# Fitting a minibinder to GTP cyclohydrolase 1

One isoleucine on the target, GTP cyclohydrolase 1 from Actinomycetota, sat cradled between the first and third helices of a 63-residue minibinder. All structures and binding changes here came from computer prediction, and none from experiment.

The target: MPGRIVDASRLDLDAAERAAHELLRAIGADLDYPGLAETPRRIAASLAELLTPAEFTATLFRNERYDELILVRDISFQSLCMHHLLPFHGVAHVAYLPGDCIIGISKLARVVEAFARDLQLQERMTVQIADWLEQELSPRGVGVVLSAEHMCMTIRGIRKPGARTVTSAVRGKLRSDARTREEFFSLVERC

The starting binder: SNEEIDKKYLAQAELILLLLFIYGKKGDRKSAEEALEQARKKFGEDTHNYKAIKQYFDILFNN

Folding the sequences together gives this model.
Amino acid sequence: MPGRIVDASRLDLDAAERAAHELLRAIGADLDYPGLAETPRRIAASLAELLTPAEFTATLFRNERYDELILVRDISFQSLCMHHLLPFHGVAHVAYLPGDCIIGISKLARVVEAFARDLQLQERMTVQIADWLEQELSPRGVGVVLSAEHMCMTIRGIRKPGARTVTSAVRGKLRSDARTREEFFSLVERC
Amino acid sequence: SNEEIDKKYLAQAELILLLLFIYGKKGDRKSAEEALEQARKKFGEDTHNYKAIKQYFDILFNN
Repeated sequence: MPGRIVDASRLDLDAAERAAHELLRAIGADLDYPGLAETPRRIAASLAELLTPAEFTATLFRNERYDELILVRDISFQSLCMHHLLPFHGVAHVAYLPGDCIIGISKLARVVEAFARDLQLQERMTVQIADWLEQELSPRGVGVVLSAEHMCMTIRGIRKPGARTVTSAVRGKLRSDARTREEFFSLVERC
Repeated sequence: SNEEIDKKYLAQAELILLLLFIYGKKGDRKSAEEALEQARKKFGEDTHNYKAIKQYFDILFNN
């Protein structure tokens, strides 16, 4: 995946464990307390795993003249904000107008997960998903909406539990044609 | 006071949120429950730090 912040080829697990140990001690954790002795290794190994994209193959099928929006909505995701390493979590709504190709709908969820498995910004992730669809499917249009709660706003910033940040990206016909764009956003917001 | 506890332990609370993210992605409910209980004992149930951690735990494991 181009544009990744975390580069698995640079992974040094022993160094990451040592850094996690130093971080925990510096913030006042007692690593001799039972249950904490293994925490530095668990953090290092788990972040390495969780910030590596899951492999998937985007098998494409010939479009048999379907020319309406294909939307998968309410795709759950969780990622880490690159500013504070605090989680943000929410849902993605992903749509395209097919050109010559259709992708399996389960693969749209896997694309979201692949980009979530990085240090992220919500707006960056939104654009990355839209760019990927545009490049891989050559669609007539793309629509992506992310709606997420950021734990930095919940715990430290303005302390507004439940506040959600919404970001969107539209391409092709969804960008150029107001009726198509309105249809997309109506489908995303439908109760 | 709860506000003094929230300020004093903000960094620990943020670390627990990162641990919950890790445990949630791995499906490790038991470790997450242990972290939540440690937060409850250390911060107190009425602090904002604990409430944020509990809310995130519920999102991860209790839908």

That isoleucine was Ile155. Beyond it, the target offered a hydrophobic stretch including Leu80, Pro87 and Met151, with charges at Glu113, Glu149 and Arg156. Each variant made swaps in the binder and was compared with the reference, the best design so far, initially the starting binder.

## 1. Position 52

The first variant had phenylalanine in place of Ala52, which rested against target Ile155 from helix 3. With this swap, the binder was predicted to bind less avidly. No reliable complex emerged, perhaps because the ring needed more room than the spot allowed.

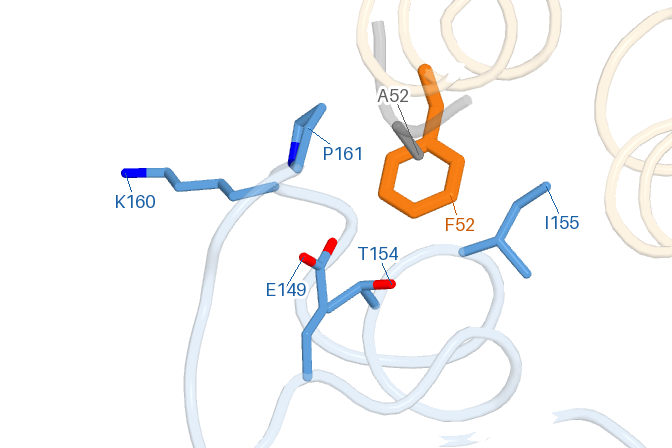
Phenylalanine (orange) in place of Ala52 (gray), with target Thr154, Ile155 and Pro161 (blue). The close-ups each come from a single predicted structure, whose polar contacts are dashed; the text goes by what most predictions agree on, which may be fewer bonds.

## 2. Positions 15, 18 and 59

Next came tyrosine in place of Leu15 and phenylalanine in place of both Leu18 and Ile59. Leu15 had touched target Leu24 and Ile27, while the others met target Leu80 and His89, respectively. The variant's predicted affinity sank below the reference's. Its placement was uncertain, and the rings may have crowded surfaces suited to slimmer chains.

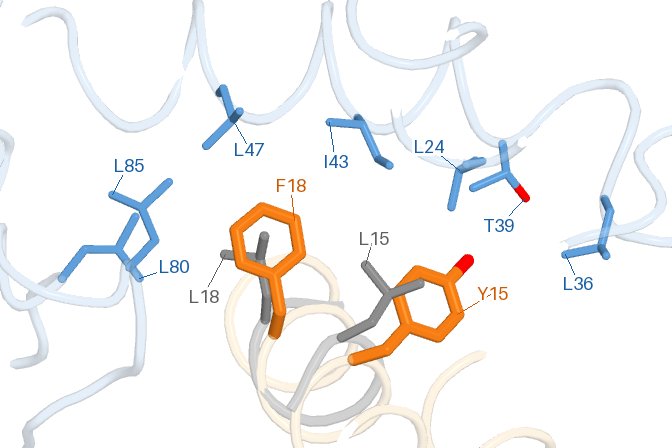
Tyrosine at 15 and phenylalanine at 18, with target Leu24, Ile43 and Leu80.

## 3. Positions 19 and 22

This variant put glutamine in place of Leu19 and tyrosine in place of Ile22. Both originals touched target Ile43, and Ile22 also reached target Ser46, Leu47 and Leu50. According to the structural model, the pair decreased binding. No dependable arrangement appeared; polar groups plausibly suited this greasy patch poorly.

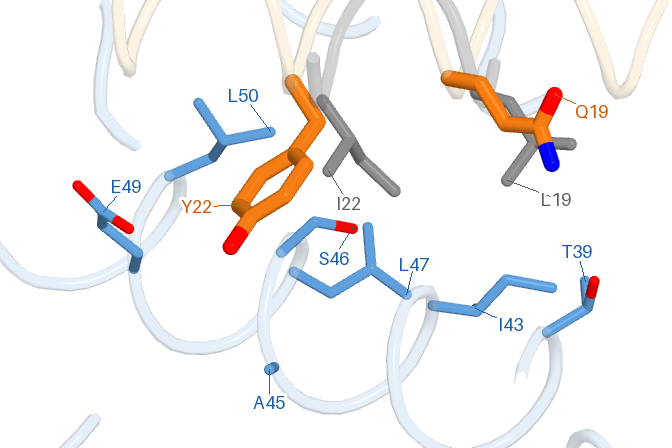
Glutamine at 19 and tyrosine at 22, with target Ile43, Leu47 and Leu50.

## 4. Positions 12, 49 and 56

Leucine went in place of Gln12, lysine in place of Asn49 and valine in place of Tyr56. In that order, the originals hydrogen-bonded to target Ile27's backbone, grazed target Ile155, and covered target Pro87, His89 and Met151. Our model estimated that the swaps diminished binding. It left the contacts unresolved, though losing the broad ring was one possible cause.

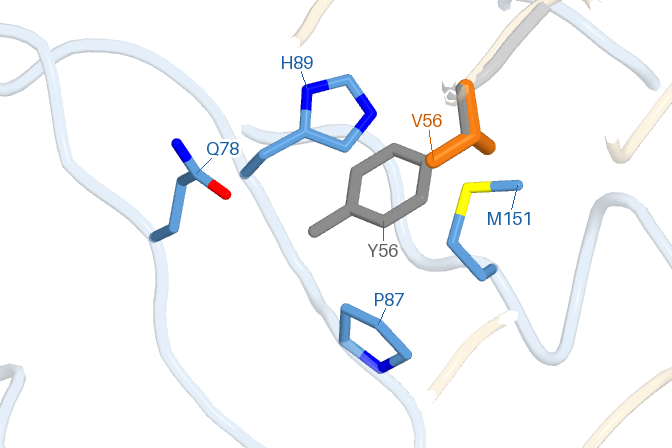
Valine at 56, overlaid on the reference pose, with target Pro87, His89 and Met151.

## 5. Positions 6 and 60

Here glutamate stood in place of Asp6, which skimmed target Arg159, and lysine in place of Leu60, which lay against target Gln78. With these swaps, the binder was expected to bind less avidly. It could not be placed reliably, and the old contacts offered no clear explanation.

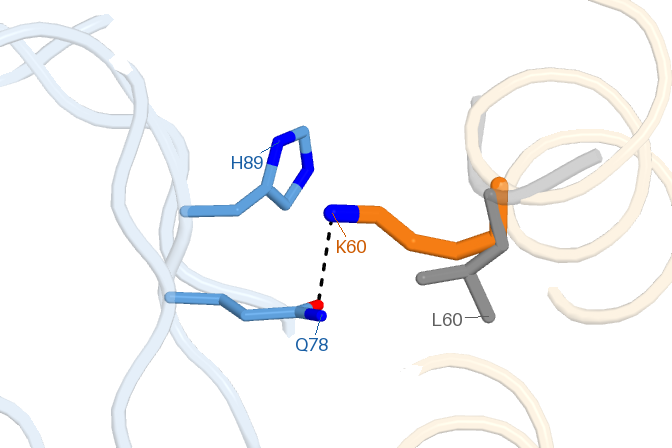
Lysine at 60, with target Gln78 and His89.

## 6. Positions 14 and 52

Aspartate in place of Glu14 accompanied leucine in place of Ala52. The glutamate had touched target Leu86 and formed a salt bridge with target Arg156; the alanine met target Ile155. Computed affinity fell below the reference's. With the geometry uncertain, either the acid's shorter reach or leucine's bulk could have been responsible.

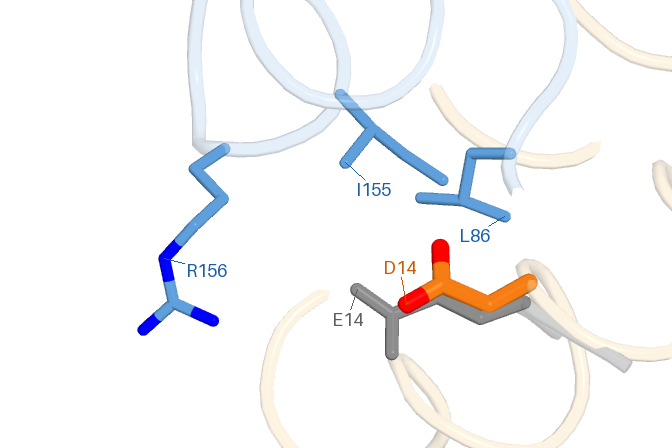
Aspartate at 14, with target Leu86 and Arg156.

## 7. Positions 14, 25 and 56

This variant carried leucine in place of Glu14, alanine in place of Lys25 and phenylalanine in place of Tyr56. The charged originals had paired with target Arg156 and Glu113, respectively, and the tyrosine covered the target's Pro87 patch. According to the model, binding decreased. No trustworthy complex formed, possibly because neither salt bridge could survive.

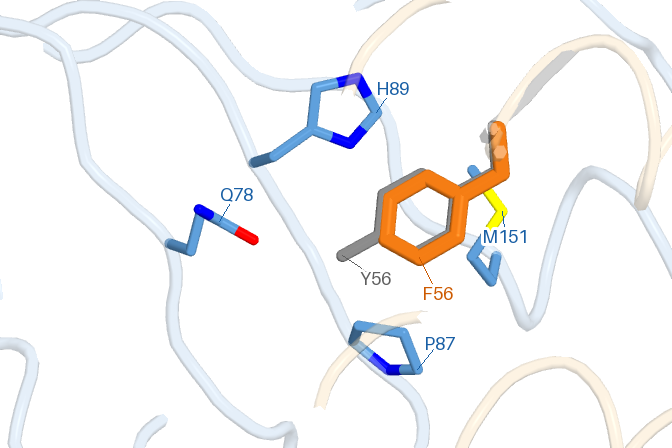
Phenylalanine at 56, with target Pro87, His89 and Met151.

## 8. Positions 13, 23 and 48

Valine came in place of Ala13, glutamate in place of Tyr23 and phenylalanine in place of His48. The first two originals brushed target Ile155 and Arg42, respectively; the histidine hydrogen-bonded to target Thr154's backbone and touched target Ile155 and Arg159. Our model estimated that binding diminished. The new interface was unclear, but phenylalanine's inability to make that hydrogen bond may have contributed.

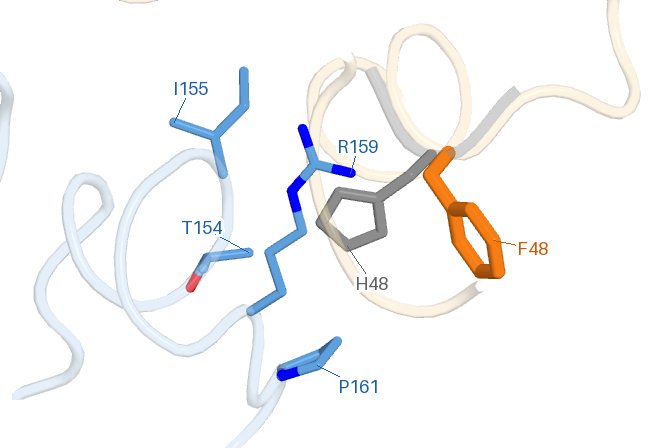
Phenylalanine at 48, overlaid on the reference pose, with target Thr154 and Ile155.

## 9. Positions 11, 17 and 21

Helix 1 received valine in place of Ala11, tryptophan in place of Leu17 and isoleucine in place of Phe21. On the target, the alanine had met Ile27, the leucine Met151 and Ile155, and the phenylalanine Gln78, Ser79, Leu80 and Pro87. With these swaps, the binder was predicted to hold less avidly. It found no convincing position, suggesting that shape mattered as well as hydrophobicity.

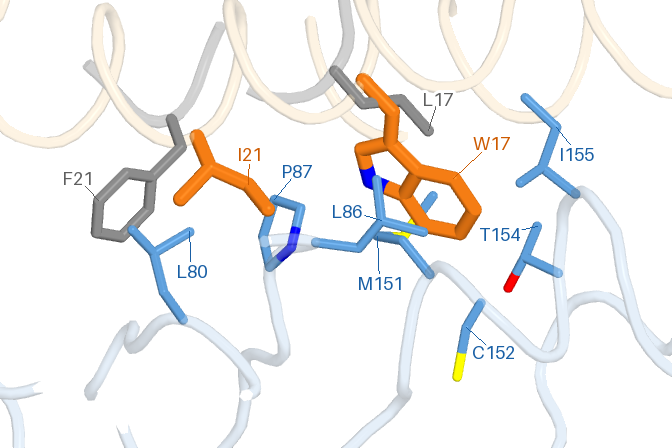
Tryptophan at 17 and isoleucine at 21, overlaid on the reference pose, with target Leu80, Pro87 and Met151.

## 10. Position 55

Arginine went in place of Gln55, which hydrogen-bonded to target Glu149. The variant's predicted affinity rose above the reference's. Arg55 formed a salt bridge with that glutamate and leaned on target Pro161, although binder Ala11 eased away from target Ile27. A complementary charge on a long side chain probably explained the gain, and this became the reference.

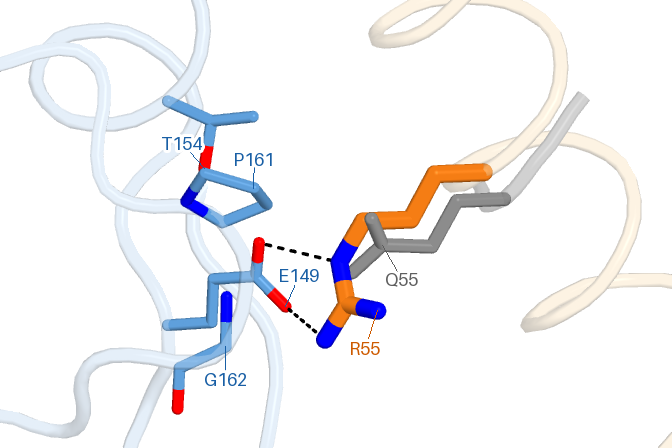
Arginine at 55, with target Glu149 and Pro161.

## 11. Position 49

Next was phenylalanine in place of Asn49, which only grazed target Ile155. According to the model, the swap left binding essentially unaffected. The ring and binder Ala13 settled against that isoleucine, binder His48 hydrogen-bonded to its backbone, and binder Ala52 met target Thr154. Why these contacts brought no gain was unclear, and the reference stayed.

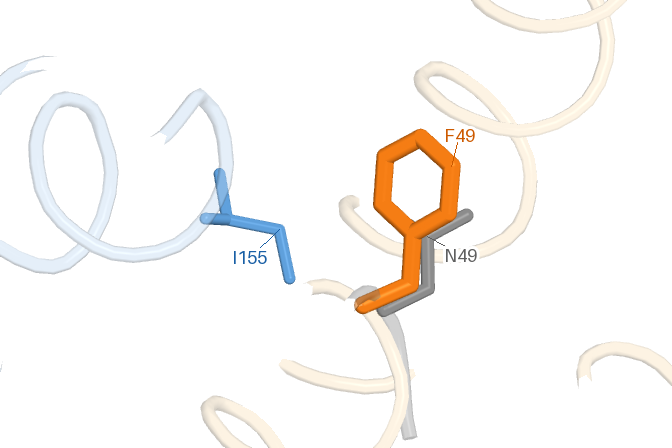
Phenylalanine at 49, with target Ile155.

## 12. Positions 18 and 59

Glutamate in place of Leu18 came with lysine in place of Ile59, at the contacts with target Leu80 and His89, respectively. Our model estimated that they greatly diminished binding. No reliable complex remained. Burying charge costs favorable interactions with water, a plausible penalty here, though neither swap was tested alone.

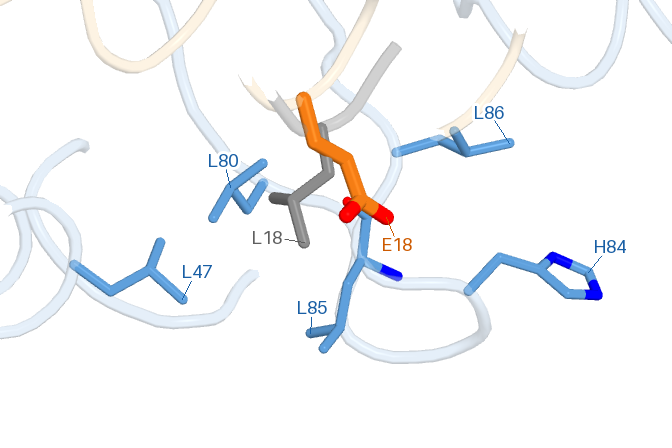
Glutamate at 18, with target Leu47, Leu80 and Leu85.

## 13. Positions 11, 17 and 55

This variant had tyrosine in place of Ala11, methionine in place of Leu17 and lysine in place of Arg55. On the target, the alanine brushed Ile27, the leucine touched Leu86, Pro87, Met151 and Ile155, and the arginine engaged Glu149 and Pro161. With these swaps, the binder was expected to bind far less avidly. Its position was unresolved; tyrosine's bulk or the loss of arginine's forked tip might have been to blame.

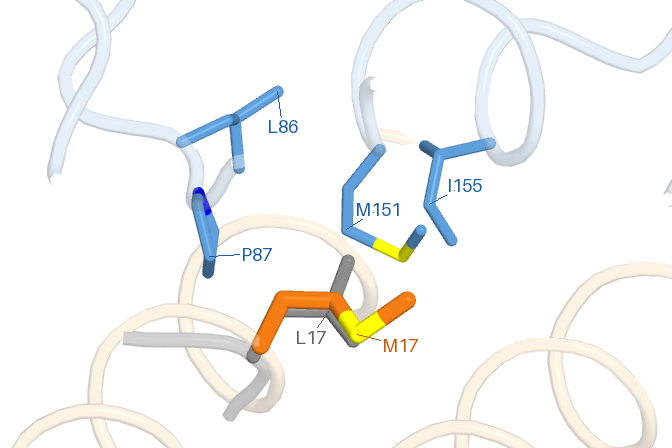
Methionine at 17, with target Met151 and Ile155.

## 14. Position 60

Isoleucine went in place of Leu60, by now only skimming target Gln78. Predicted affinity stayed about level with the reference, which was retained. The contact remained marginal, so rearranging the same carbons probably mattered little.

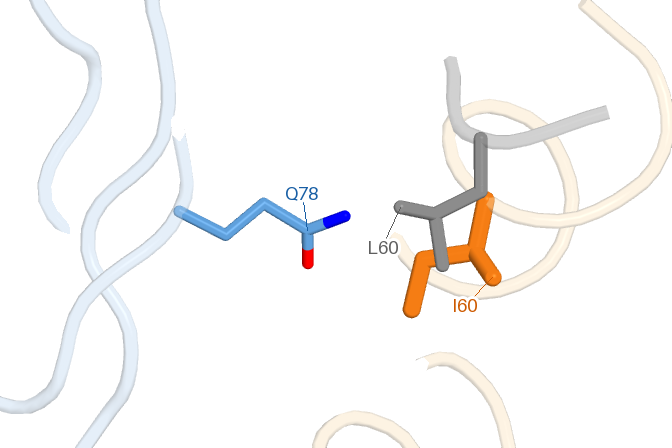
Isoleucine at 60, with target Gln78.

## 15. Positions 21 and 25

Tyrosine in place of Phe21 accompanied arginine in place of Lys25. The ring had covered target Gln78, Ser79, Leu80 and Pro87; the lysine touched target Leu50 but, in this reference, lacked its salt bridge. According to the model, the pair increased binding, and both were carried forward. Tyr21 kept the ring's contacts, while Arg25 bridged to target Glu113 and hydrogen-bonded to target Gln78's backbone, despite remaining near the target's positive Arg117. Those bonds offered a likely reason, but neither swap was isolated.

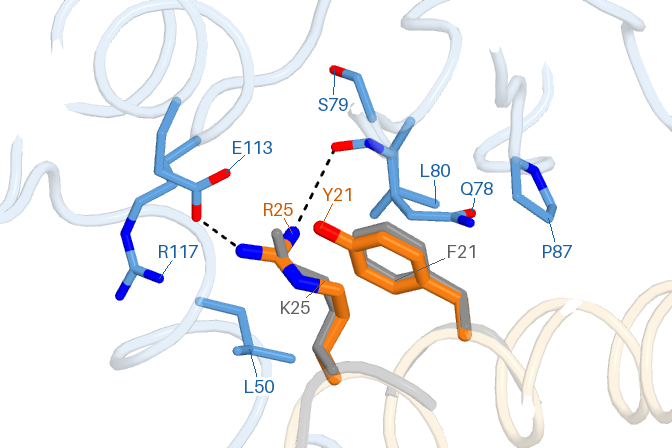
Tyrosine at 21 and arginine at 25, with target Gln78, Leu80 and Glu113.

## 16. Positions 14, 52 and 60

Here aspartate stood in place of Glu14, valine in place of Ala52 and asparagine in place of Leu60. On the target, the glutamate engaged Leu86 and Arg156, the alanine touched Ile155, and the leucine grazed Gln78. Our model estimated that the swaps greatly boosted binding, making this the reference.

Asp14 kept the salt bridge, Val52 touched target Thr154 and Ile155, and Asn60 hydrogen-bonded to target Gln78. Binder Leu18 and Asn49 gained contact with target Leu85 and Ile155, respectively, while binder Leu17 lost target Leu86. Credit could not be divided. Still, aspartate had also appeared in variant 6, hinting that valine fitted where leucine had been too large.

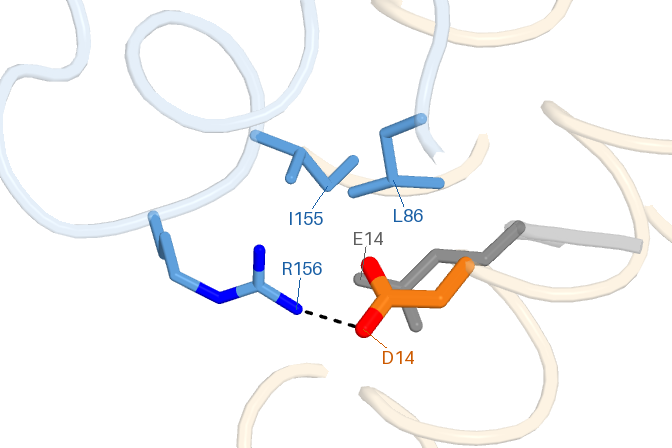
Aspartate at 14, with target Leu86, Ile155 and Arg156.

## 17. Positions 21 and 55

Leucine went in place of Tyr21, which covered the target's Leu80 patch, and tyrosine in place of Arg55, the partner of target Glu149. With these swaps, the binder was predicted to bind far less avidly, and the reference stood. No dependable interface emerged, plausibly because a flat ring and a charge pair were lost together.

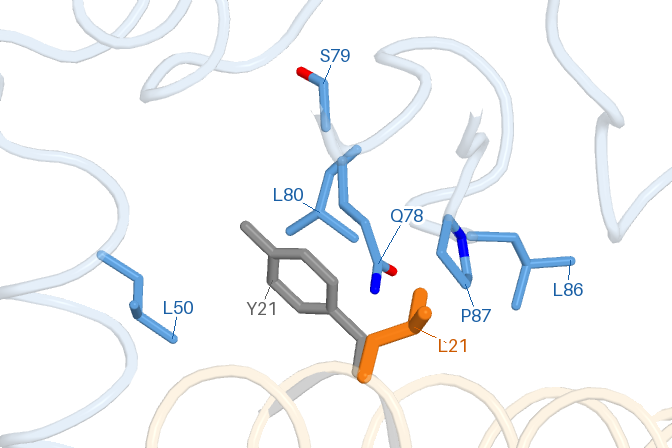
Leucine at 21, overlaid on the reference pose, with target Gln78, Leu80 and Pro87.

## What the target wanted

The best design was variant 16, with a confidently modelled interface and predicted binding far above the start. It carried Asp14, Tyr21, Arg25, Val52, Arg55 and Asn60.

Its sequence: SNEEIDKKYLAQADLILLLLYIYGRKGDRKSAEEALEQARKKFGEDTHNYKVIKRYFDINFNN

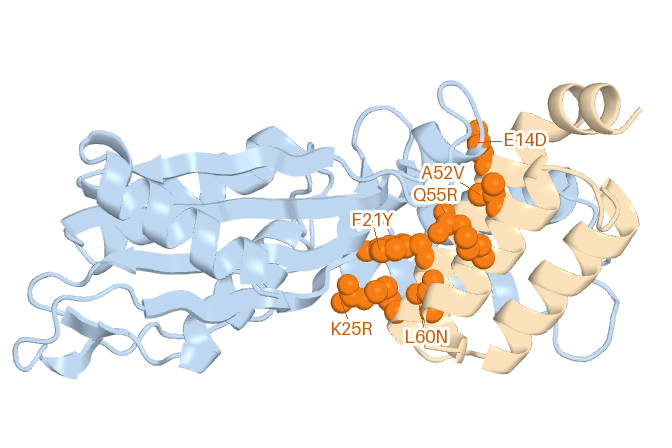
The final complex, with the target pale blue, the binder pale orange and changed side chains as orange spheres.

The predictions favored a hydrophobic face on binder helix 1, with leucines at 15, 17, 18 and 19, isoleucine at 22, and an aromatic ring at 21 over target Leu80 and Pro87. On helix 3, they favored His48 and a compact residue at 52 beside target Ile155, with Tyr56 and Ile59 against target His89.

Around that core, they favored matched polar partners: an acid at 14 for target Arg156, arginines at 25 and 55 for target Glu113 and Glu149, and asparagine at 60 for target Gln78. Of the retained swaps, only Arg55 was tested alone. The predictions argued against a large ring at 52 and, more tentatively because those swaps came in groups, against adding charge or bulk to the hydrophobic face, removing the rings at 21 and 56, or giving up the salt bridges.